Edits to a nanobody modelled against a Bacillaceae tyrosine-protein phosphatase

The binder, a 120-residue nanobody, covered a surface of the Bacillaceae tyrosine-protein phosphatase made up of loops near the N-terminus, a tryptophan-bearing loop further along the chain, and the neighbouring helices. This surface offered a mixture of exposed backbone, polar and acidic side chains, and nonpolar patches. All structures and outcomes described here were computed, and none was measured in an experiment.

Target sequence: MIDLHSHILPGIDDGAGTIQDSIEMARAAQVNGIHTVVATPHHKNGAWDNSGQDIPHLVDYVNESLKSARIDVKVLPGQENRINGELVNDLKKGISIGLNHSRYVFVEFSSAQVPRYAKQLLFELQVEGYVPVIVHPERTKAFREEPDLLHEFVKNGALTQVTAHCFTGKVHKSIKQFAEDMVIHNLTHVVSTDAHNIDMRPFDLRESYDYIDHQLGSECVDTFLENAERIIENRDPLLDEPLKIKNKKKFLGLF

Starting nanobody sequence: QVQLVESGGGLVQAGGSLRLSCAASGSISLILNMGWYRQAPGKQREVVATSSRSGSTSYADSVKGRFTISRDNDKNTVDLQMNNLKPEDTADYYCRAAIISRRDGAGGYWGQGTQVTVSS

Folding the sequences together gives this model.
């Protein structure tokens, strides 16, 4: 398996603190059946700035350390970009980077809202040849309250990544339900862990796929497995027609 | 052991200037991102300015045009020139660097901080 979303690099964000933490996380990923992990440290989220010019150096260091520890996991460079007005220019300068230097760019929204400039920014990204991948939209209240906004982004060429922990962990019922609705309405294209440690936010990708296979459909898992590979290889993803999630507030009638 | 040491904090009147300096020392193989972070009383720590190894800079919106980060890779130093200081710039300022050290390991290293107080 390939995990596209992790905080495995030592000491540059709220993930791994030391190289030993990175090694322990990679060992846990291997036990989970993950052979490839994309490192996606936080960038421009108000707490952390991690330039795409620096990330590959730490990725190389981690990979050499994993080889020395005889851990059969490969780490690839990537980045988790908080949405900001500089993103297009930063990609051109290499300050921001896509997953494995591909055209696929992780874009994070706040937990509360989608900025008014988001539609124009995601359009400009695509004009420049990038593909925006909205990470964990299930954590953004604005998307849960107005699912048609997420559908519009997907219909206009954005991909999404849903967090594995929604299926395996203790998350709020509304977040879990929204994540499941995204899967069955073709509003998500990959599932990834967003792993930060071995305890509270671990690599739980196998368990998430087992849940989806049993509860939502095995064809979804096949799509997510294939798309993770295609993304790191800069190939086109498998896409189905996005469907609208019915807003329960609009359909709570006289029943 | 790898250490980051800040200097240049203090009390200044609004509209004034300060220069913060940070020096990295110890067993250092490579220094990647270096930067300045701040924490005001009762608030979360926030990024102020950063410089990549290649000299690409980034600034918080609240300090753009007033603060300038500069880096000397030969001396392993990063400086923050703070101009037109405002009372809301009052905080503890921390140097941070992502460092690869063969002796101490790869990771994020923090200075102990230097206090900046801007009086109105």
């Amino acid at each position: 398996m390939i995990d596209l979303h992790s905080h495995i690099l030592p000491g540059i964000d709220d993930g791994a603190g030391t190289i030993q933490d990175s090694i322990e996380m990679a060992r846990a990923a291997q036990v989970n059946g993950i052979h490839t992990v994309v490192a996606t440290p936080h960038h421009k989220n108000g707490a952390w700035d991690n330039s795409g010019q620096d990330i590959p150096h730490l990725v190389d260091y981690v990979n050499e350390s994993l080889k020395s520890a005889r851990i059969d996991v490969k780490v690839l460079p990537g980045q988790e970009n908080r949405i900001n007005g500089e993103l297009v220019n930063d990609l051109k300068k290499g300050i921001s980077i896509g997953l494995n230097h591909s055209r696929y760019v992780f874009v994070e929204f706040s937990s509360a809202q989608v900025p008014r400039y988001a539609k124009q920014l995601l359009f400009e990204l695509q004009v420049e040849g990038y593909v925006p991948v909205i990470v964990h939209p299930e954590r953004t209240k604005a998307f849960r309250e107005e699912p048609d906004l997420l559908h519009e982004f997907v219909k206009n060429g954005a991909l999404t990544q849903v967090t594995a922990h929604c299926f395996t962990g203790k998350v709020h019922k509304s977040i879990k339900q929204f994540a499941e609705d995204m899967v069955i309405h073709n509003l998500t294209h990959v599932v990834s862990t967003d792993a930060h440690n071995i305890d509270m936010r671990p690599f739980d990708l196998r368990e998430s796929y087992d849940y989806i296979d049993h509860q939502l459909g095995s064809e979804c898992v096949d799509t997510f497995l294939e798309n993770a590979e295609r993304i790191i290889e800069n190939r086109d993803p498998l896409l189905d027609e996005p469907l609208k999630i019915k807003n329960k507030k609009k359909f709570l009638g006289l029943f | 052991q790898v250490q980051l040491v800040e200097s240049g904090g203090g009390l200044v009147q609004a509209g004034g200037s300060l220069r913060l300096s940070c020096a990295a020392s110890g067993s250092i193989s490579l220094i990647l991102n270096m930067g300045w972070y701040r924490q005001a009383p009762g608030k979360q720590r926030e990024v102020v300015a950063t410089s990549s190894r290649s000299g690409s800079t980034s600034y918080a919106d609240s300090v753009k045009g007033r603060f300038t980060i500069s880096r000397d890779n030969d001396k392993n130093t990063v400086d923050l020139q703070m101009n037109n200081l405002k009372p809301e710039d009052t905080a503890d300022y921390y140097c941070r660097a992502a460092i690869i050290s063969r002796r101490d390991g790869a990771g994020g290293y923090w200075g102990q901080g230097t206090q900046v107080t801007v009086s109105s």

Residues are numbered sequentially along each chain, without an antibody numbering scheme, and all edits were made in the nanobody. Each mutant was built from and compared with the parent, meaning the best design up to that point.

(1) L32F + S56T. In CDR1, L32 lay against target D54, H57 and L58, while S56 in CDR2 hydrogen-bonded to target Q53 and touched target I95. The mutant was a better predicted binder and became the parent. F32 rested on target H57 and L58, and T56 kept both contacts of the serine. Binder N33 exchanged a hydrogen bond to target D54 for one to target N50, and binder A106 gained a contact with target P10 and a backbone hydrogen bond to target Y61. An aromatic ring may have covered the helix face more fully, although the two edits were not tested separately.

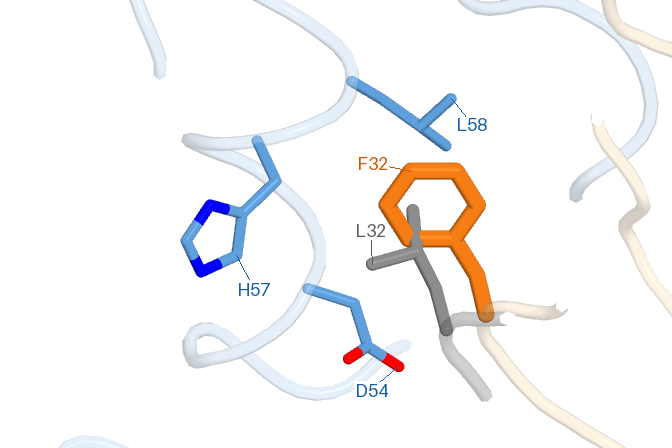
L32F beside target D54, H57 and L58, with the old side chain in gray, the new one in orange and target residues in blue. In every panel, a dashed line is a polar contact in that particular model; a bond that most other predictions lack is treated as absent in the text.

(2) S52T. This CDR2 serine only grazed target S51, Q53 and D54. Computed binding was essentially unchanged, and the parent was kept. T52 reached target D49 and binder I100 touched target L58, but binder V47, T50 and T56 lost links to target G46, D49 and Q53, respectively. The added methyl group seemed to redistribute contacts without a net benefit.

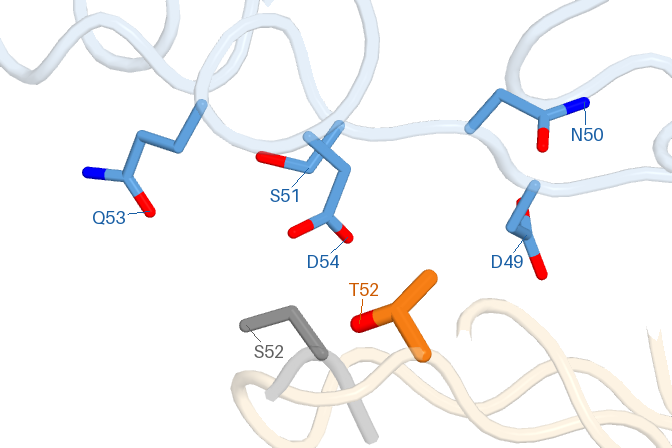
S52T with target D49, N50, S51, Q53 and D54.

(3) G105N. G105, in CDR3, made only marginal contact with target I19 and Y61. The edit was predicted to destabilize the complex and was discarded. The asparagine gained no firm contact, and the adjacent binder A106 lost its backbone hydrogen bond to target Y61. Glycine may have allowed a loop shape that positioned A106 well.

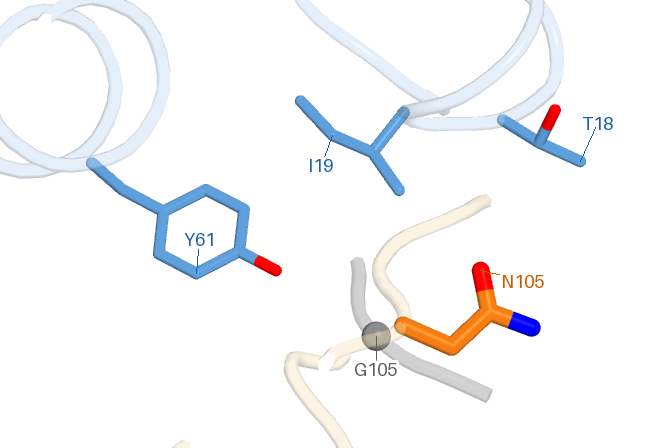
G105N near target T18, I19 and Y61.

(4) I100P + G108E. Both positions were in CDR3, where I100 leaned on target Y61 and G108 formed a backbone-to-backbone hydrogen bond with target G17. Computed binding went down sharply, and the parent stood. The mutant could not be placed reliably on the target, so its contacts were unknown. Proline could have distorted the loop, or glutamate could have crowded a spot where the two backbones met.

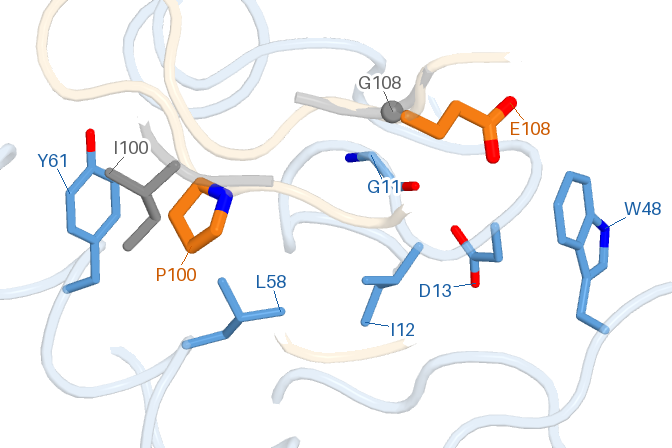
I100P + G108E laid onto the parent's pose, with target G11, I12, D13, W48, L58 and Y61.

(5) R53F + S58T + G107A. In CDR2, R53 brushed target D54 and S58 hydrogen-bonded to target D49; in CDR3, G107 lay loosely beside target G11, G17 and T18. This mutant was predicted to bind more tightly, and all three edits were carried forward. F53 lay against target H57 and made a backbone hydrogen bond to target D54, T58 retained the bond to target D49, and A107 settled on target T18. Binder S54 also gained a backbone hydrogen bond to target D54, while binder T50 lost its packing against target D49. Added nonpolar contact with the polar anchor preserved was a plausible explanation, but no single edit could be credited.

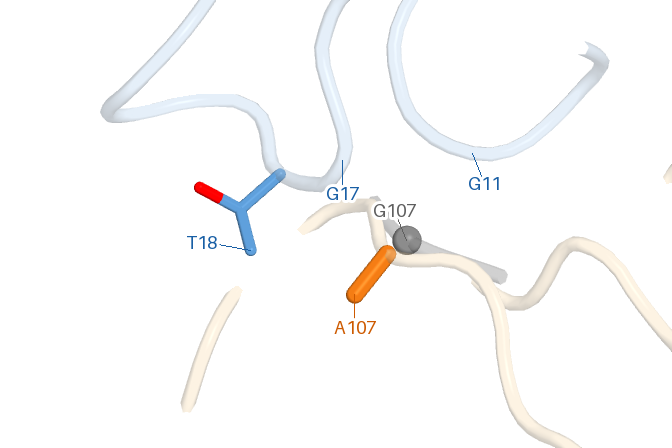
G107A with target G11, G17 and T18.

(6) N33R + T56Q. N33 in CDR1 hydrogen-bonded to target N50, and T56 in CDR2 bonded to target Q53 and touched target I95. The result was a much poorer predicted binder, which was set aside. R33 kept the bond to target N50 and added others to the backbone of target I12 and D49, and binder F32 and S52 also gained contacts. However, Q56 lay on target S51 and I95 without bonding to Q53, and binder F53 lost its backbone bond to target D54. The longer side chains may have shifted CDR2, at a cost that the new contacts did not repay.

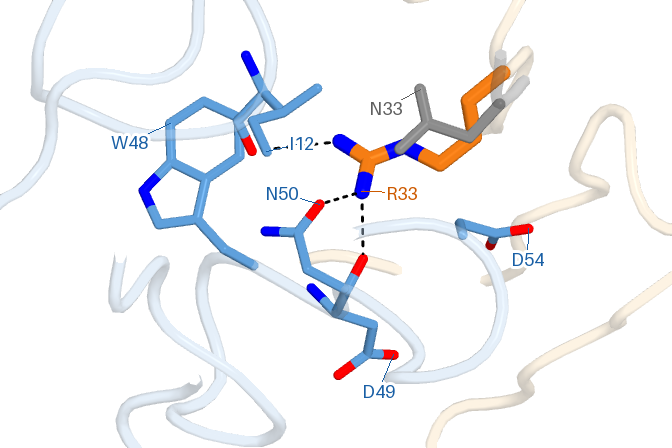
N33R with target I12, W48, D49, N50 and D54.

(7) S52G. In the parent, this CDR2 serine made only slight contact with target S51 and D54. Computed binding went up, and the mutant became the parent. G52 merely skimmed target D54. Binder V47 moved its packing from target G46 to W48, binder N33 lost its bond to target N50, and binder T56 left target I95. These contacts did not explain the gain. Since threonine had been neutral here, the backbone freedom of glycine may have mattered more than side-chain size.

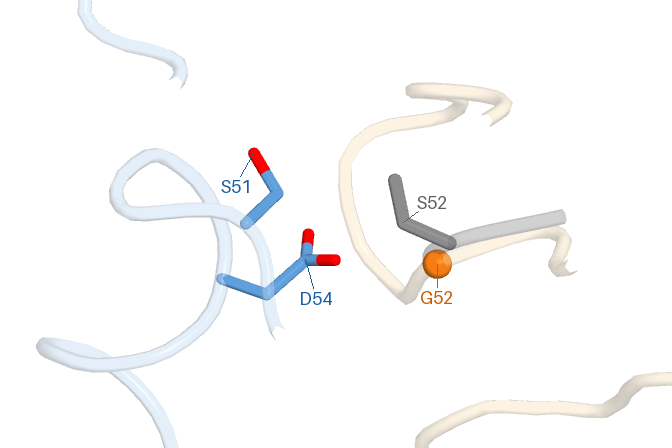
S52G beside target S51 and D54.

(8) F32Y + I100M + G105R. F32 in CDR1 sat against target I12, D54, H57 and L58; in CDR3, I100 rested on target Y61 and G105 hardly reached target I19 and Y61. The combination was predicted to bind far more weakly and was not retained. Y32 hydrogen-bonded to the backbone of target D54 and I55 but lost H57, and binder S54 no longer packed against target Q53. M100 stayed on target Y61, and R105 found no firm partner. Burying a hydroxyl against the helix may have been costly, as may the loss of G105, given mutant 3.

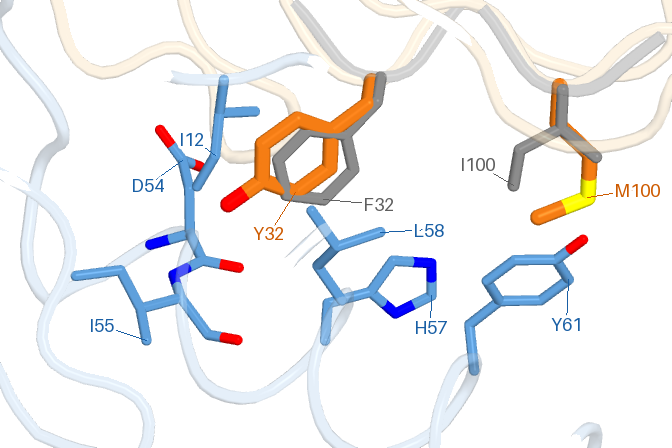
F32Y and I100M with target I12, D54, I55, H57, L58 and Y61.

(9) F53Q. The ring of this CDR2 residue lay on target H57, and its backbone bonded to target D54. The edit was predicted to destabilize the complex strongly, so F53 stayed. Q53 of the binder held no persistent contact with the target. Binder V47 also came away from target W48 and D49, and binder S54 lost its packing on target Q53. A polar, flexible side chain probably could not replace the nonpolar contact that helped seat CDR2.

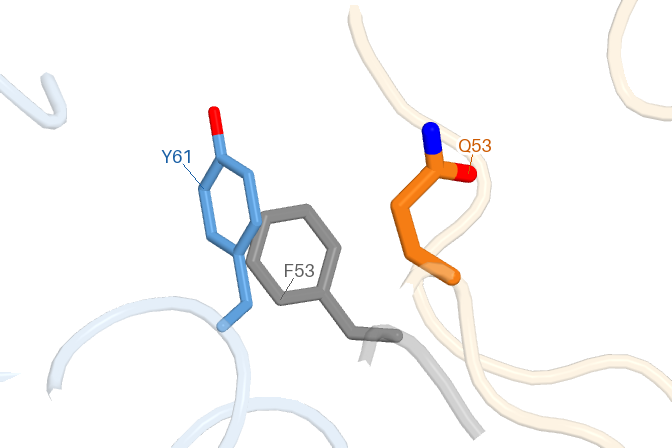
F53Q with target Y61, the parent laid onto the mutant's pose.

(10) A107I + G108R. Within CDR3, A107 touched target T18 and G108 paired with the backbone of target G17. Computed binding fell steeply, and neither edit was adopted. No dependable pose emerged. As in mutant 4, G108 had been replaced, this time with the opposite charge, which suggested a lack of room more than a charge preference. Both mutants carried a second edit, however, and the bulkier I107 could also have interfered.

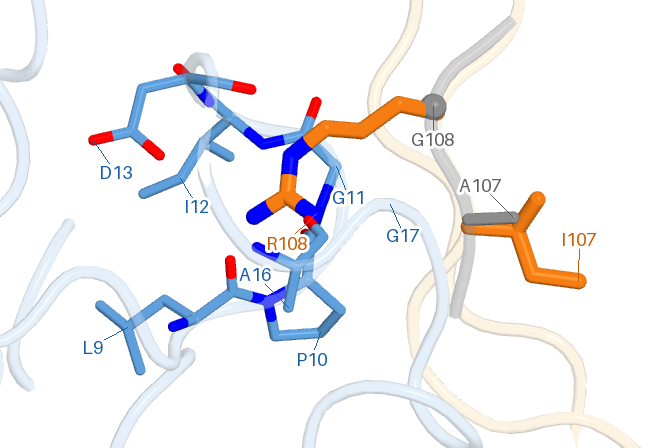
A107I + G108R laid onto the parent's pose, with target L9, P10, G11, I12, D13, A16 and G17.

(11) T50A + R96K. T50 in CDR2 scarcely met target D49, whereas R96 in CDR3 bonded to the backbone of target G11 and lay against target W48. The mutant was a far poorer predicted binder, leaving the parent in place. K96 kept both contacts, A50 remained marginal, and only the packing of binder S54 on target Q53 was lost, so the contacts explained little. The flat guanidinium of arginine may have suited the tryptophan better than a lysine amine, or T50 may have supported the nanobody's own structure.

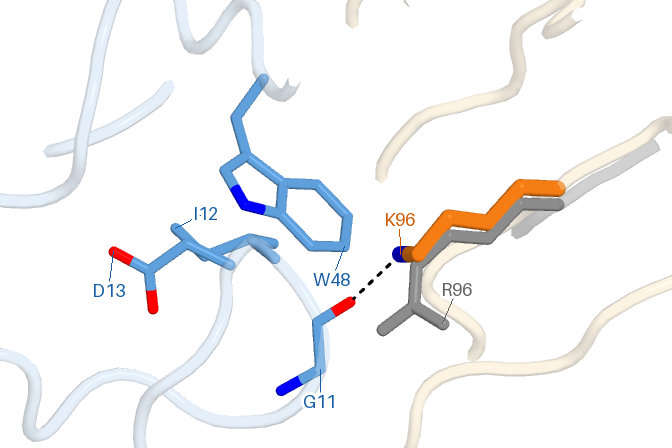
R96K with target G11, I12, D13 and W48.

(12) T58H + R96K + A107Y. T58 in CDR2 both touched and hydrogen-bonded to target D49; in CDR3, R96 engaged target G11 and W48, and A107 sat on target T18. This mutant was predicted to bind much more weakly and was dropped. H58 still touched target D49 but made no hydrogen bond, while K96 and Y107 kept their predecessors' partners. Binder F32 lost target H57, binder V47 slipped from target W48 to G46, and binder S54 lost its packing on target Q53. The missing hydrogen bond, the lysine shared with mutant 11 and the bulk at position 107 were all possible causes.

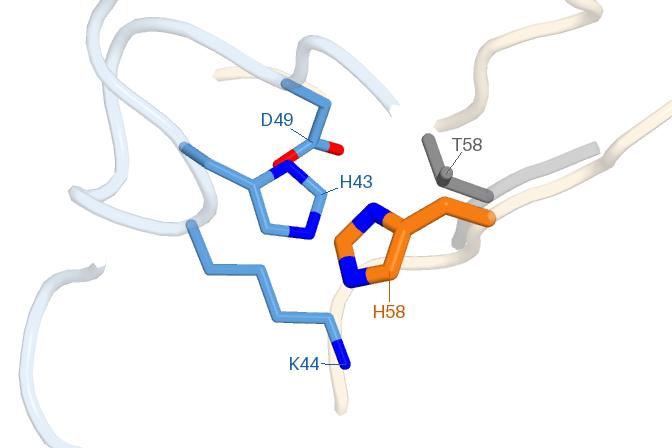
T58H with target H43, K44 and D49.

(13) N33V. In the current parent, this CDR1 asparagine only lightly touched target I12 and N50. Computed binding went down by a large margin, and N33 was kept. V33 contacted target H57 instead, while binder F53 lost its backbone bond to target D54, and binder V47 and S54 lost their packing on target W48 and Q53, respectively. The same F53 bond had disappeared in the mutant carrying N33R, so a compact polar residue here may have helped align the interface despite making little direct contact.

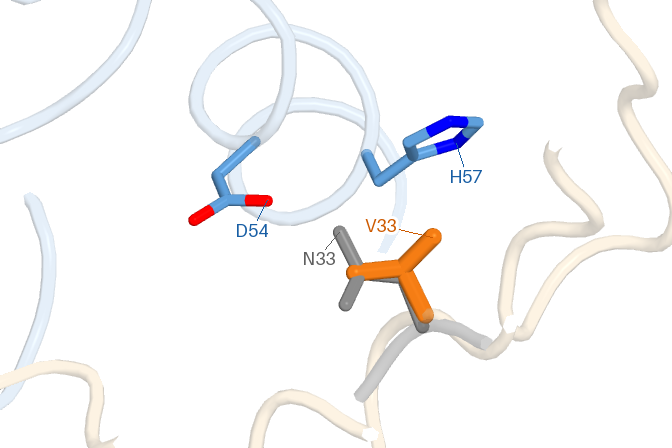
N33V with target D54 and H57, the parent laid onto the mutant's pose.

(14) F53L. In CDR2, F53 covered target H57 and used its backbone to bond to target D54. Predicted binding stayed about level, and the parent was retained. L53 preserved both interactions, although binder S54 lost its packing on target Q53. Together with F53Q, this suggested that the position needed a sizeable nonpolar side chain, which did not have to be aromatic.

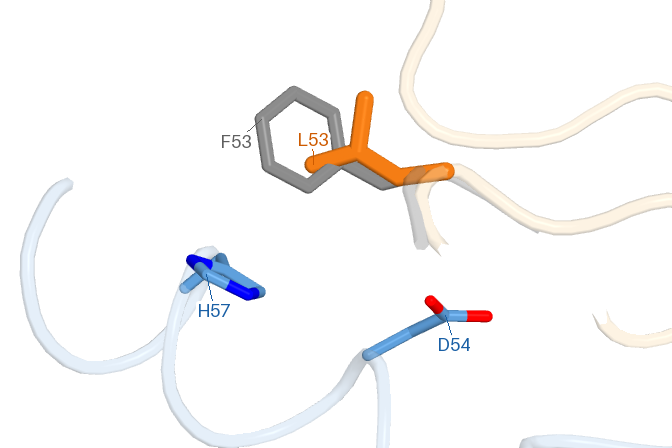
F53L beside target D54 and H57.

The best design overall was mutant 7, which carried L32F + S52G + R53F + S56T + S58T + G107A. It was a far better predicted binder than the starting nanobody, and its interface was modelled with confidence.

Final nanobody sequence: QVQLVESGGGLVQAGGSLRLSCAASGSISLIFNMGWYRQAPGKQREVVATSGFSGTTTYADSVKGRFTISRDNDKNTVDLQMNNLKPEDTADYYCRAAIISRRDGAAGYWGQGTQVTVSS

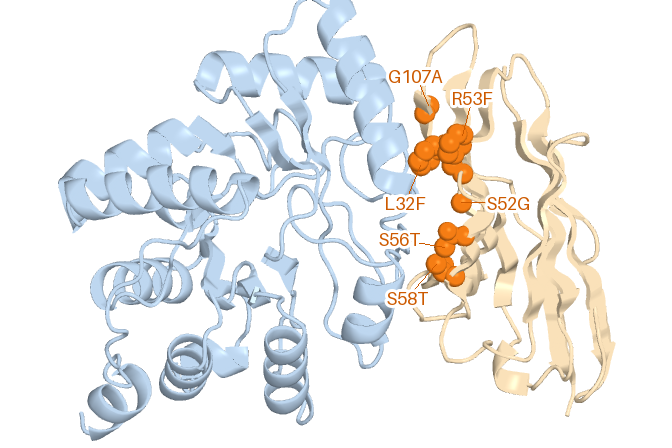
The whole final complex, with the target in pale blue, the nanobody in pale orange and the side chains that differ from the start as orange spheres.

The predictions favored nonpolar cover for the target helix bearing H57, L58 and Y61, supplied by phenylalanine at binder position 32, phenylalanine or leucine at 53, and isoleucine at 100. Beside it, the small hydroxyl-bearing binder residues S54, T56 and T58 hydrogen-bonded to target D54, Q53 and D49. Target W48 was enclosed by binder Y37, V47, R96 and W110, with R96 also bonding to the backbone of target G11. In CDR3, binder A106, A107 and G108 were small enough to run close along target G17, T18 and I19 and pair backbone with backbone. Glycine was favored at binder positions 52 and 105, and asparagine at 33, although none made much direct contact.

The clearest edits to avoid, each predicted to weaken binding on its own, were glutamine at binder position 53, valine at 33 and asparagine at 105. Large side chains at 107 or 108, lysine at 96, tyrosine at 32, histidine at 58, proline or methionine at 100, and longer residues at 33 or 56 also appeared unfavorable, though only in combination with other edits. Overall, the predictions favored nonpolar packing on the helix, short hydrogen-bonding side chains beside it and a compact CDR3 tip over long side chains that added hydrogen bonds.